# Fitting a minibinder to a Mycena lectin domain

How does a pair of helices grip a surface where oily side chains lie among polar groups and exposed backbone? Covering the oily parts can favor binding, but polar groups stripped of water need new partners. Here a 70-residue minibinder faces that problem on a ricin B lectin domain-containing protein from Mycena. Every structure and outcome below is a computed prediction, plausible perhaps, but never measured.

Target sequence: MSVPCIPTGSFLLLDFLGRCLTVNITGGSVFSPVIAAQCTTLPQQTWSLQPVNHGAILVSGLSQGAGETVLLAEGSNEQAITSGNTGFGFNITCLPVGAHSVTLVDNLIGTEITLTSSQEGQSETAQVIFEPLNGSFEQIWTIVDLD

Starting binder: MALNEKEYNEKQAEAKKELKEIKESIEEDVKSKKISKEEGKELFIEALDAFAENAKARLKLLIKYKKENQ

In silico complex, binder last:
Amino acid sequence: MSVPCIPTGSFLLLDFLGRCLTVNITGGSVFSPVIAAQCTTLPQQTWSLQPVNHGAILVSGLSQGAGETVLLAEGSNEQAITSGNTGFGFNITCLPVGAHSVTLVDNLIGTEITLTSSQEGQSETAQVIFEPLNGSFEQIWTIVDLD
Amino acid sequence: MALNEKEYNEKQAEAKKELKEIKESIEEDVKSKKISKEEGKELFIEALDAFAENAKARLKLLIKYKKENQ
């Protein structure tokens, strides 16, 4: 059976403190950082899935025309970023009450690395990194569909 | 009914504060062994899911406001 907790359209991905996974667009960088920020309805916080052979590519709502902006995992303990043309497949694992874990498929590092948010700091935004799966609240995400 | 951006931000901030307080309470209960780590995770996931449903509702009201005031 398919994974029914994941919508087929656009969605927000909320972290353990209710912040949204967000492409941080500053200065027009080719590889923009991905952060946790206050949820709004802006395209930099919307995502969709593009299935691939092993998992799915997470496509940002910033994507336009033939140019895609997709989530990229560079390695363990590295900041999450976007890429313009490199798609790594991710598994979005559905937990019983609709919580999710987002892990890299075909991991070349030899360990499972997982989308991980960070504690609240002095800023309203927070760093998002990939860390080994450890079962912490920082690795729990939830999906809000936008229909 | 609609929410303007200031109202949305205020309600969202309050909801996030409440979620954080729930998280901290669960963490304390796990540390003191009132509940297991697994029980704590399940309780937190339920709180996060409820937060997400309420956040979705608030976002829809914000979208409505933006449409009515374009």

Each variant is built from, and compared with, the best design so far, called the incumbent.

## Polar contacts and helix packing

On the binder's first helix, Asn9 hydrogen-bonds to the target's Gln38, while Gln12 grazes that residue, Gly18 and Cys39. What happens to affinity with serine in place of Asn9 and histidine in place of Gln12? Predicted affinity falls sharply. Serine keeps the hydrogen bond, but histidine only brushes the target's Gly18, and binder Lys20 loses its salt bridge to target Glu120. Together the substitutions may unsettle the helix.

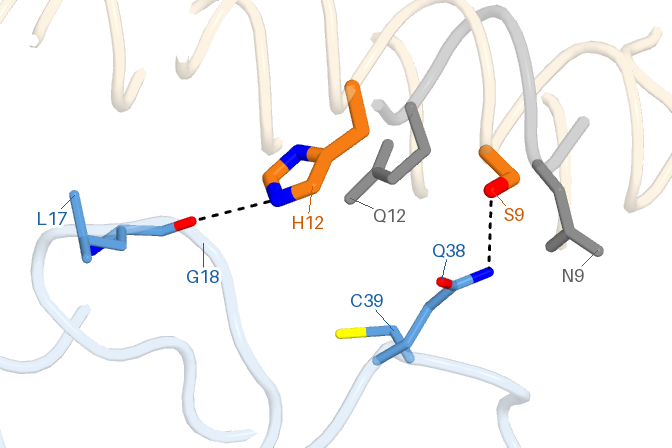
Substitutions at binder positions 9 and 12 near target Gln38 and Cys39, with old side chains gray, new ones orange and target residues blue. Throughout, dashed lines are the polar contacts of just the one model drawn; some don't hold up in repeat predictions, and the text doesn't count them.

On the second helix, Leu48 rests against the target's Phe16 and Thr142, and Lys56 against its Val144. How do isoleucine in place of Leu48 and tyrosine in place of Lys56 alter recognition? Predicted recognition becomes much worse. Isoleucine meets target Phe16 and Phe137, and tyrosine reaches His100, Ile143 and Val144. The binder shifts, however, losing contacts with target Leu17 and the Cys39 backbone, which may outweigh the gains.

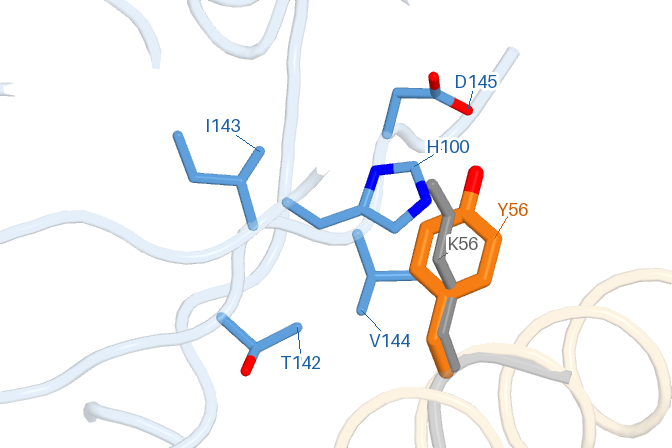
Tyrosine in place of Lys56 near target His100, Ile143 and Val144, with the old binder laid onto the new pose.

Binder Gly40 skims the target's Phe137, and Ile45 lies against its Ala99 and Ile140. Are serine in place of Gly40 and valine in place of Ile45 a good idea? They are: predicted affinity rises, and this variant becomes the incumbent. Serine still only skims Phe137, while valine sits against target Val97 and Ile140. The shorter side chain may fit this hydrophobic spot better, though neither substitution is tested alone.

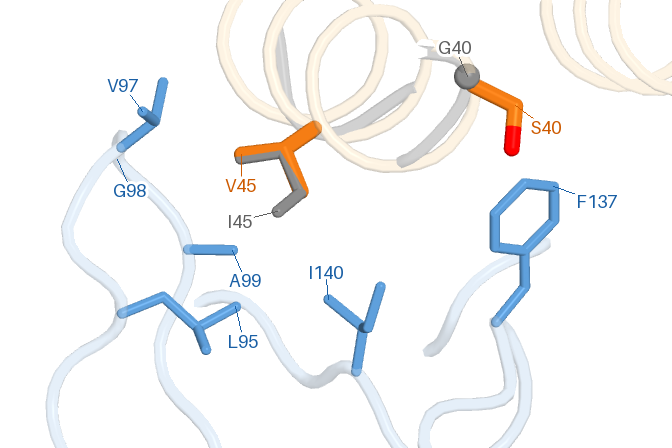
Valine in place of Ile45 and serine in place of Gly40, near target Val97, Ile140 and Phe137.

## Around the target's Phe16 and Phe137

Binder Lys23 lies across both phenylalanines, Val45 touches target Val97 and Ile140, and Phe51 covers target Leu14 and Gly18. Could glycine in place of Lys23, isoleucine in place of Val45 and methionine in place of Phe51 boost binding? No, predicted binding is far weaker, and there is no reliable pose to read contacts from. Glycine removes a side chain and tends to loosen helices, but the blame cannot be assigned.

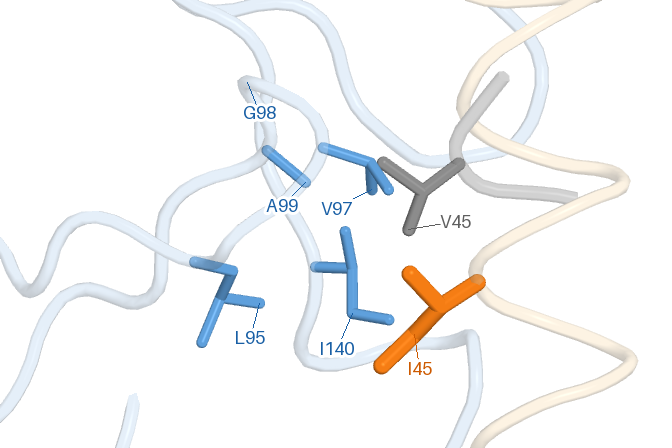
Isoleucine in place of Val45, near target Val97, Ala99 and Ile140.

With Lys23 on those target rings and binder Ile63 against target Thr41, is it bad news to put methionine in place of Lys23 and valine in place of Ile63? Yes, the prediction is much poorer, again without a trustworthy arrangement of the complex. Methionine is long like lysine but uncharged, and valine is shorter than isoleucine; either difference could matter.

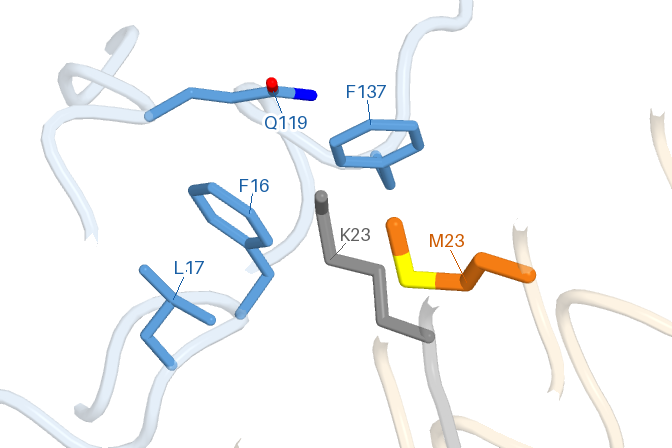
Methionine in place of Lys23, near target Phe16, Leu17 and Phe137.

Binder Lys41 leans on the target's Ile140. Would you expect tyrosine in place of Lys41 to destabilise the complex? No, the complex is predicted to be more stable, and the tyrosine is carried forward. It keeps Ile140 and adds target Leu95, Gly135 and Phe137. A broad ring probably covers this largely nonpolar patch better than a flexible, charged chain.

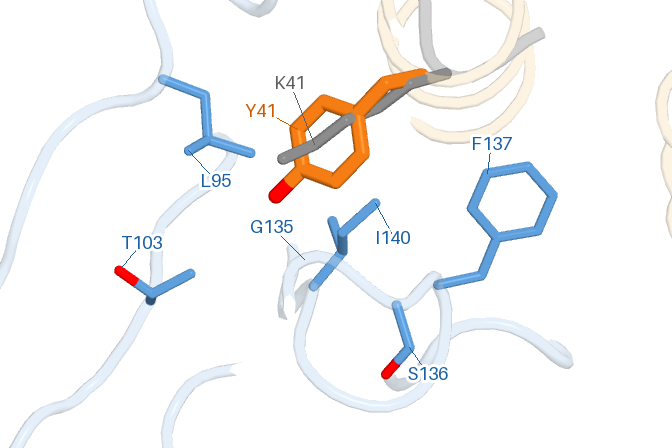
Tyrosine in place of Lys41, among target Leu95, Gly135, Phe137 and Ile140.

Next door, binder Ser40 has only a glancing contact with target Phe137. What does isoleucine in place of Ser40 do to affinity? Predicted affinity drops steeply. Isoleucine does press against the ring, but binder Lys16 loses its hydrogen bond to target Gln38. Branched bulk here may nudge the binder out of its seat.

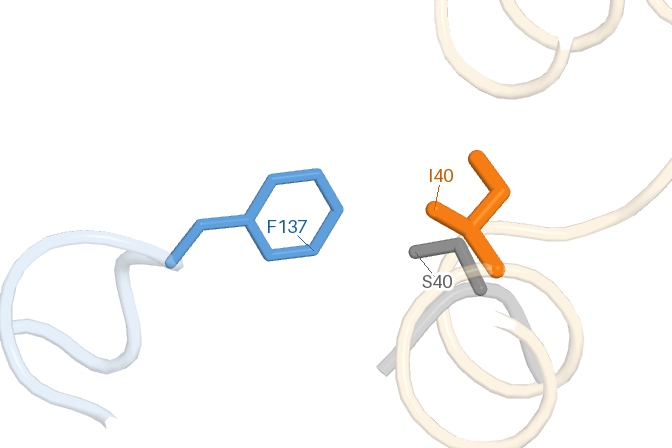
Isoleucine in place of Ser40, beside target Phe137.

## Across the two helices

Binder Lys16 hydrogen-bonds to target Gln38, Tyr41 covers the patch around target Ile140, and Asp49 touches target Gly98 while hydrogen-bonding to Ser101 and the Ala99 backbone. How does recognition respond to arginine in place of Lys16, phenylalanine in place of Tyr41 and asparagine in place of Asp49? Predicted recognition is about the same, so the incumbent stays.

Arginine lies along target Leu17, Gly18 and Arg19 and pairs with Glu120 and Glu124, while binder Lys20 loses its salt bridge. Phenylalanine keeps tyrosine's partners except Gly135, and asparagine bonds to the target's Val97 backbone. Gains and losses may cancel.

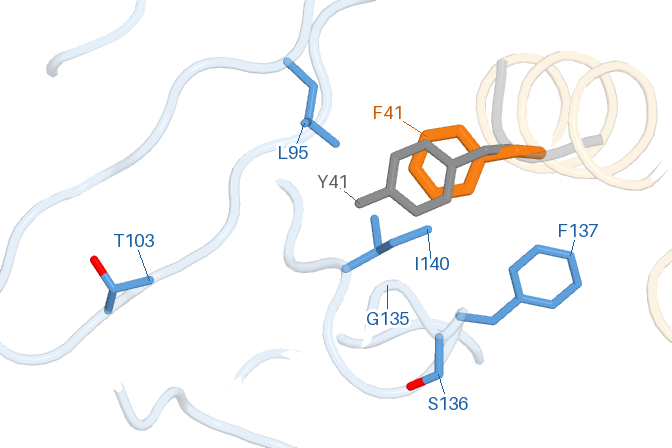
Phenylalanine in place of Tyr41, near target Leu95, Phe137 and Ile140.

Binder Tyr8 hydrogen-bonds to the target's Cys39 backbone, Phe44 nestles against its Phe16 and Phe137, and Lys60 hardly reaches its Leu146 and Asp147. Is it wise to put tryptophan in place of both Tyr8 and Phe44, with histidine in place of Lys60? Apparently not: predicted binding falls a long way, and the binder's placement is uncertain. The larger rings might crowd the interface, but no contacts are available to show it.

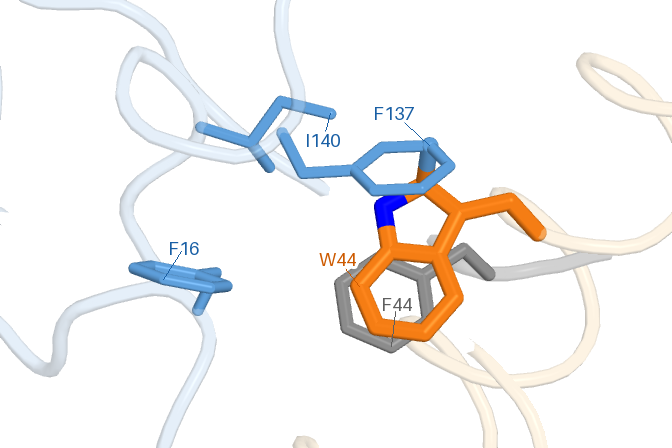
Tryptophan in place of Phe44, near target Phe16, Phe137 and Ile140.

Binder Leu19 touches target Leu17, Leu48 touches target Phe16 and Ile140, and Asp49 bonds to the target's Ala99 backbone and Ser101. Could arginine in place of Leu19, phenylalanine in place of Leu48 and glutamate in place of Asp49 strengthen binding? No, they are predicted to weaken it greatly. Arginine meets target Leu17 and Gly18, phenylalanine loses Ile140, and glutamate touches Gly98 without aspartate's hydrogen bonds. These larger side chains may fit poorly, singly or together.

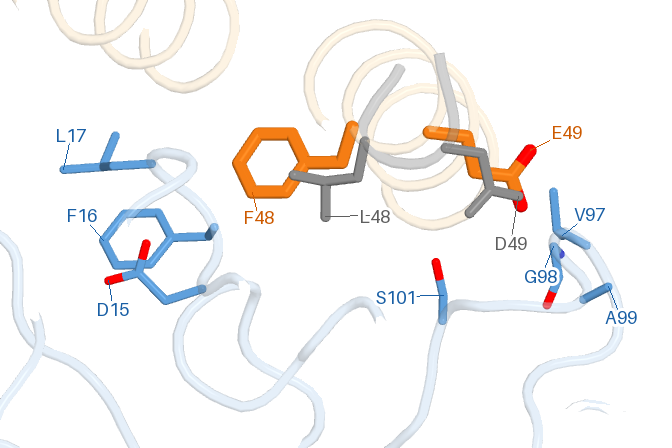
Phenylalanine in place of Leu48 and glutamate in place of Asp49, near target Phe16, Gly98 and Ser101.

## Along the second helix

Binder Lys56 lays its carbon chain on target Val144 and hydrogen-bonds to the Asp145 backbone. Is alanine in place of Lys56 bad news? Yes, predicted binding weakens. Alanine scarcely reaches target Val144 and Leu146, and the hydrogen bond is gone. Lysine probably suits this spot by combining a nonpolar stem with a polar tip.

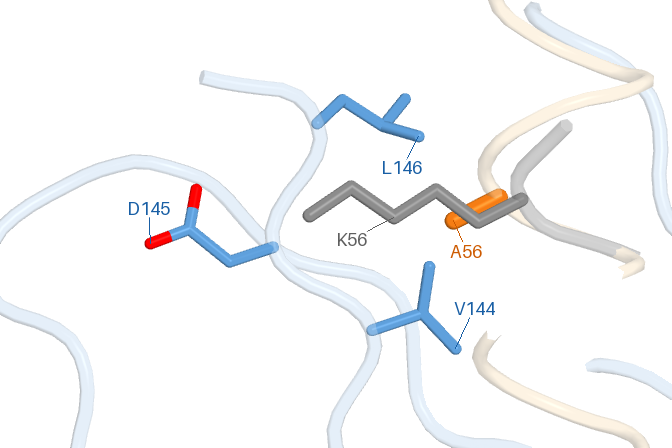
Alanine in place of Lys56, near target Val144, Asp145 and Leu146.

Binder Phe44 bridges the target's Phe16 and Phe137. Would tryptophan in place of Phe44, this time alone, destabilise the complex? Yes, predicted stability is much lower. Tryptophan holds Phe137 but loses Phe16, and the first helix loses hydrogen bonds to target Gln38 and Cys39. The larger ring seems to fit badly, which could also account for the earlier variant containing it.

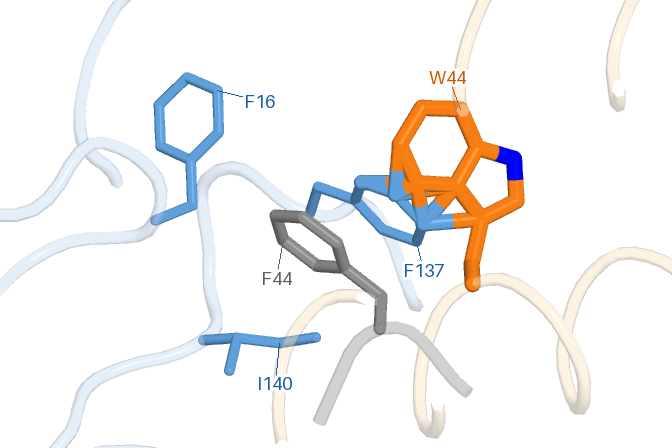
Tryptophan in place of Phe44 as a single substitution, beside target Phe16 and Phe137.

Binder Glu42 rests on target Val97, and Leu48 on target Phe16 and Ile140. Where does affinity go with leucine in place of Glu42 and asparagine in place of Leu48? Predicted affinity goes down markedly. Both new side chains make only faint contact, and the first helix again loses hydrogen bonds. A polar amide is probably a poor stand-in for leucine among oily neighbors, though position 42 may contribute.

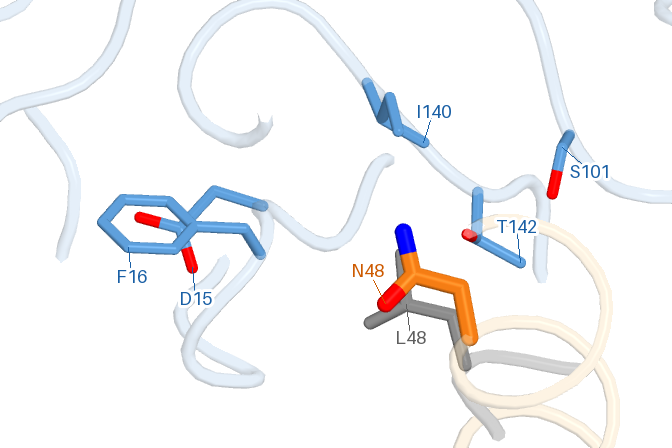
Asparagine in place of Leu48, near target Phe16, Ile140 and Thr142.

## The target's loops at Leu17 and Thr40

Binder Lys16 bonds to target Gln38, Ser40 grazes target Phe137, and Leu62 has no lasting partner on the target. How do arginine in place of Lys16, glycine in place of Ser40 and tryptophan in place of Leu62 change recognition? Predicted recognition improves, and the new incumbent carries all three.

Arginine hydrogen-bonds to the target's Leu17 backbone and lies against Gly18 and Arg19, despite the latter's like charge. Glycine still only grazes Phe137, while tryptophan reaches target Thr40. The broader contact may explain the gain, but no substitution can be credited alone.

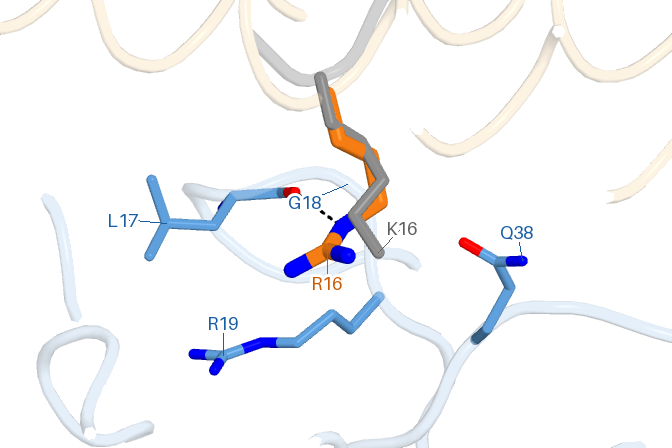
Arginine in place of Lys16, near target Leu17, Gly18, Arg19 and Gln38.

Binder Lys23 spans target Phe16, Leu17 and Phe137, Leu59 touches target Thr40 and Leu146, and Lys66 hydrogen-bonds to target Thr41. Are leucine in place of Lys23, tyrosine in place of Leu59 and serine in place of Lys66 good for binding? No, predicted binding drops heavily. Leucine loses Leu17, tyrosine trades Thr40 for Thr41, and serine makes no stable contact. Binder Ile63 also leaves Thr41. The shorter replacements may lack the lysines' reach, or the tyrosine may crowd its neighbor.

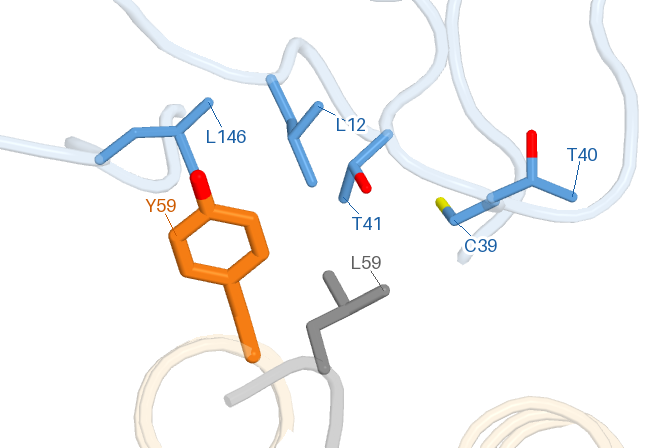
Tyrosine in place of Leu59, near target Thr40, Thr41 and Leu146.

Binder Leu19 sits against target Leu17. Could isoleucine in place of Leu19 boost binding? No, predicted binding declines. Isoleucine still touches Leu17, but binder Lys23 no longer does, and Tyr8 stops resting on target Cys39. Branching nearer the backbone may disturb the helix, though the contacts do not settle this.

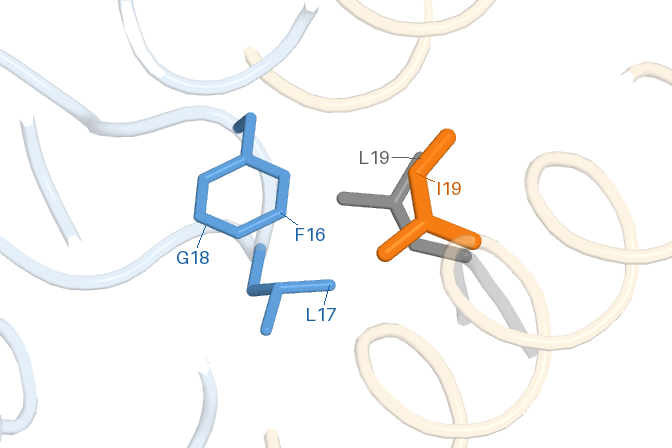
Isoleucine in place of Leu19, near target Phe16, Leu17 and Gly18.

## What this target wants

The best design carries Arg16, Tyr41, Val45 and Trp62, with position 40 back at glycine. It is predicted to bind far better than the starting binder, and its modelled interface is confident.

Final binder: MALNEKEYNEKQAEARKELKEIKESIEEDVKSKKISKEEGYELFVEALDAFAENAKARLKLWIKYKKENQ

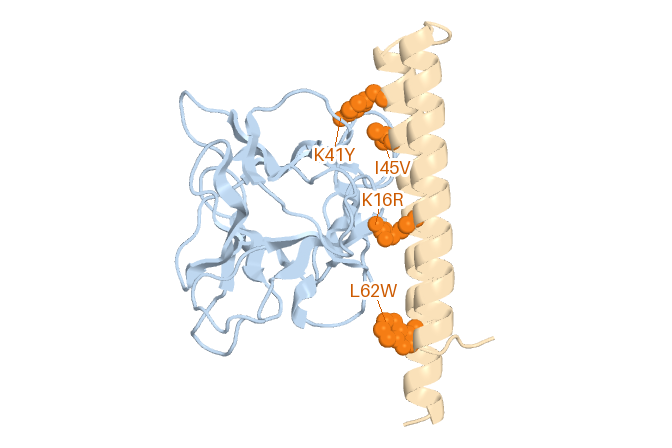
The final complex, with the target pale blue, the binder pale orange and side chains that differ from the start as orange spheres.

The predictions favor closely fitted hydrophobic side chains over the target's Phe16, Leu17, Phe137 and Ile140. Single substitutions give the clearest guidance for the binder: an aromatic ring at 41, phenylalanine over tryptophan at 44, leucine over isoleucine at 19, a small residue at 40, and lysine over alanine at 56.

Grouped substitutions give weaker support to valine at 45, leucine at 48, lysine at 23, arginine at 16 and tryptophan at 62. Around this core, the model retains hydrogen bonds from binder Tyr8, Asn9 and Lys66 to the target's Cys39 backbone, Gln38 and Thr41, respectively, and a salt bridge from binder Lys20 to target Glu120.

The predictions discourage extra bulk at binder positions 40 and 44, and advise caution in replacing Leu48 or shortening lysines that reach the target. They also warn against judging a substitution by its own contacts, since a local gain can come with losses along the other helix.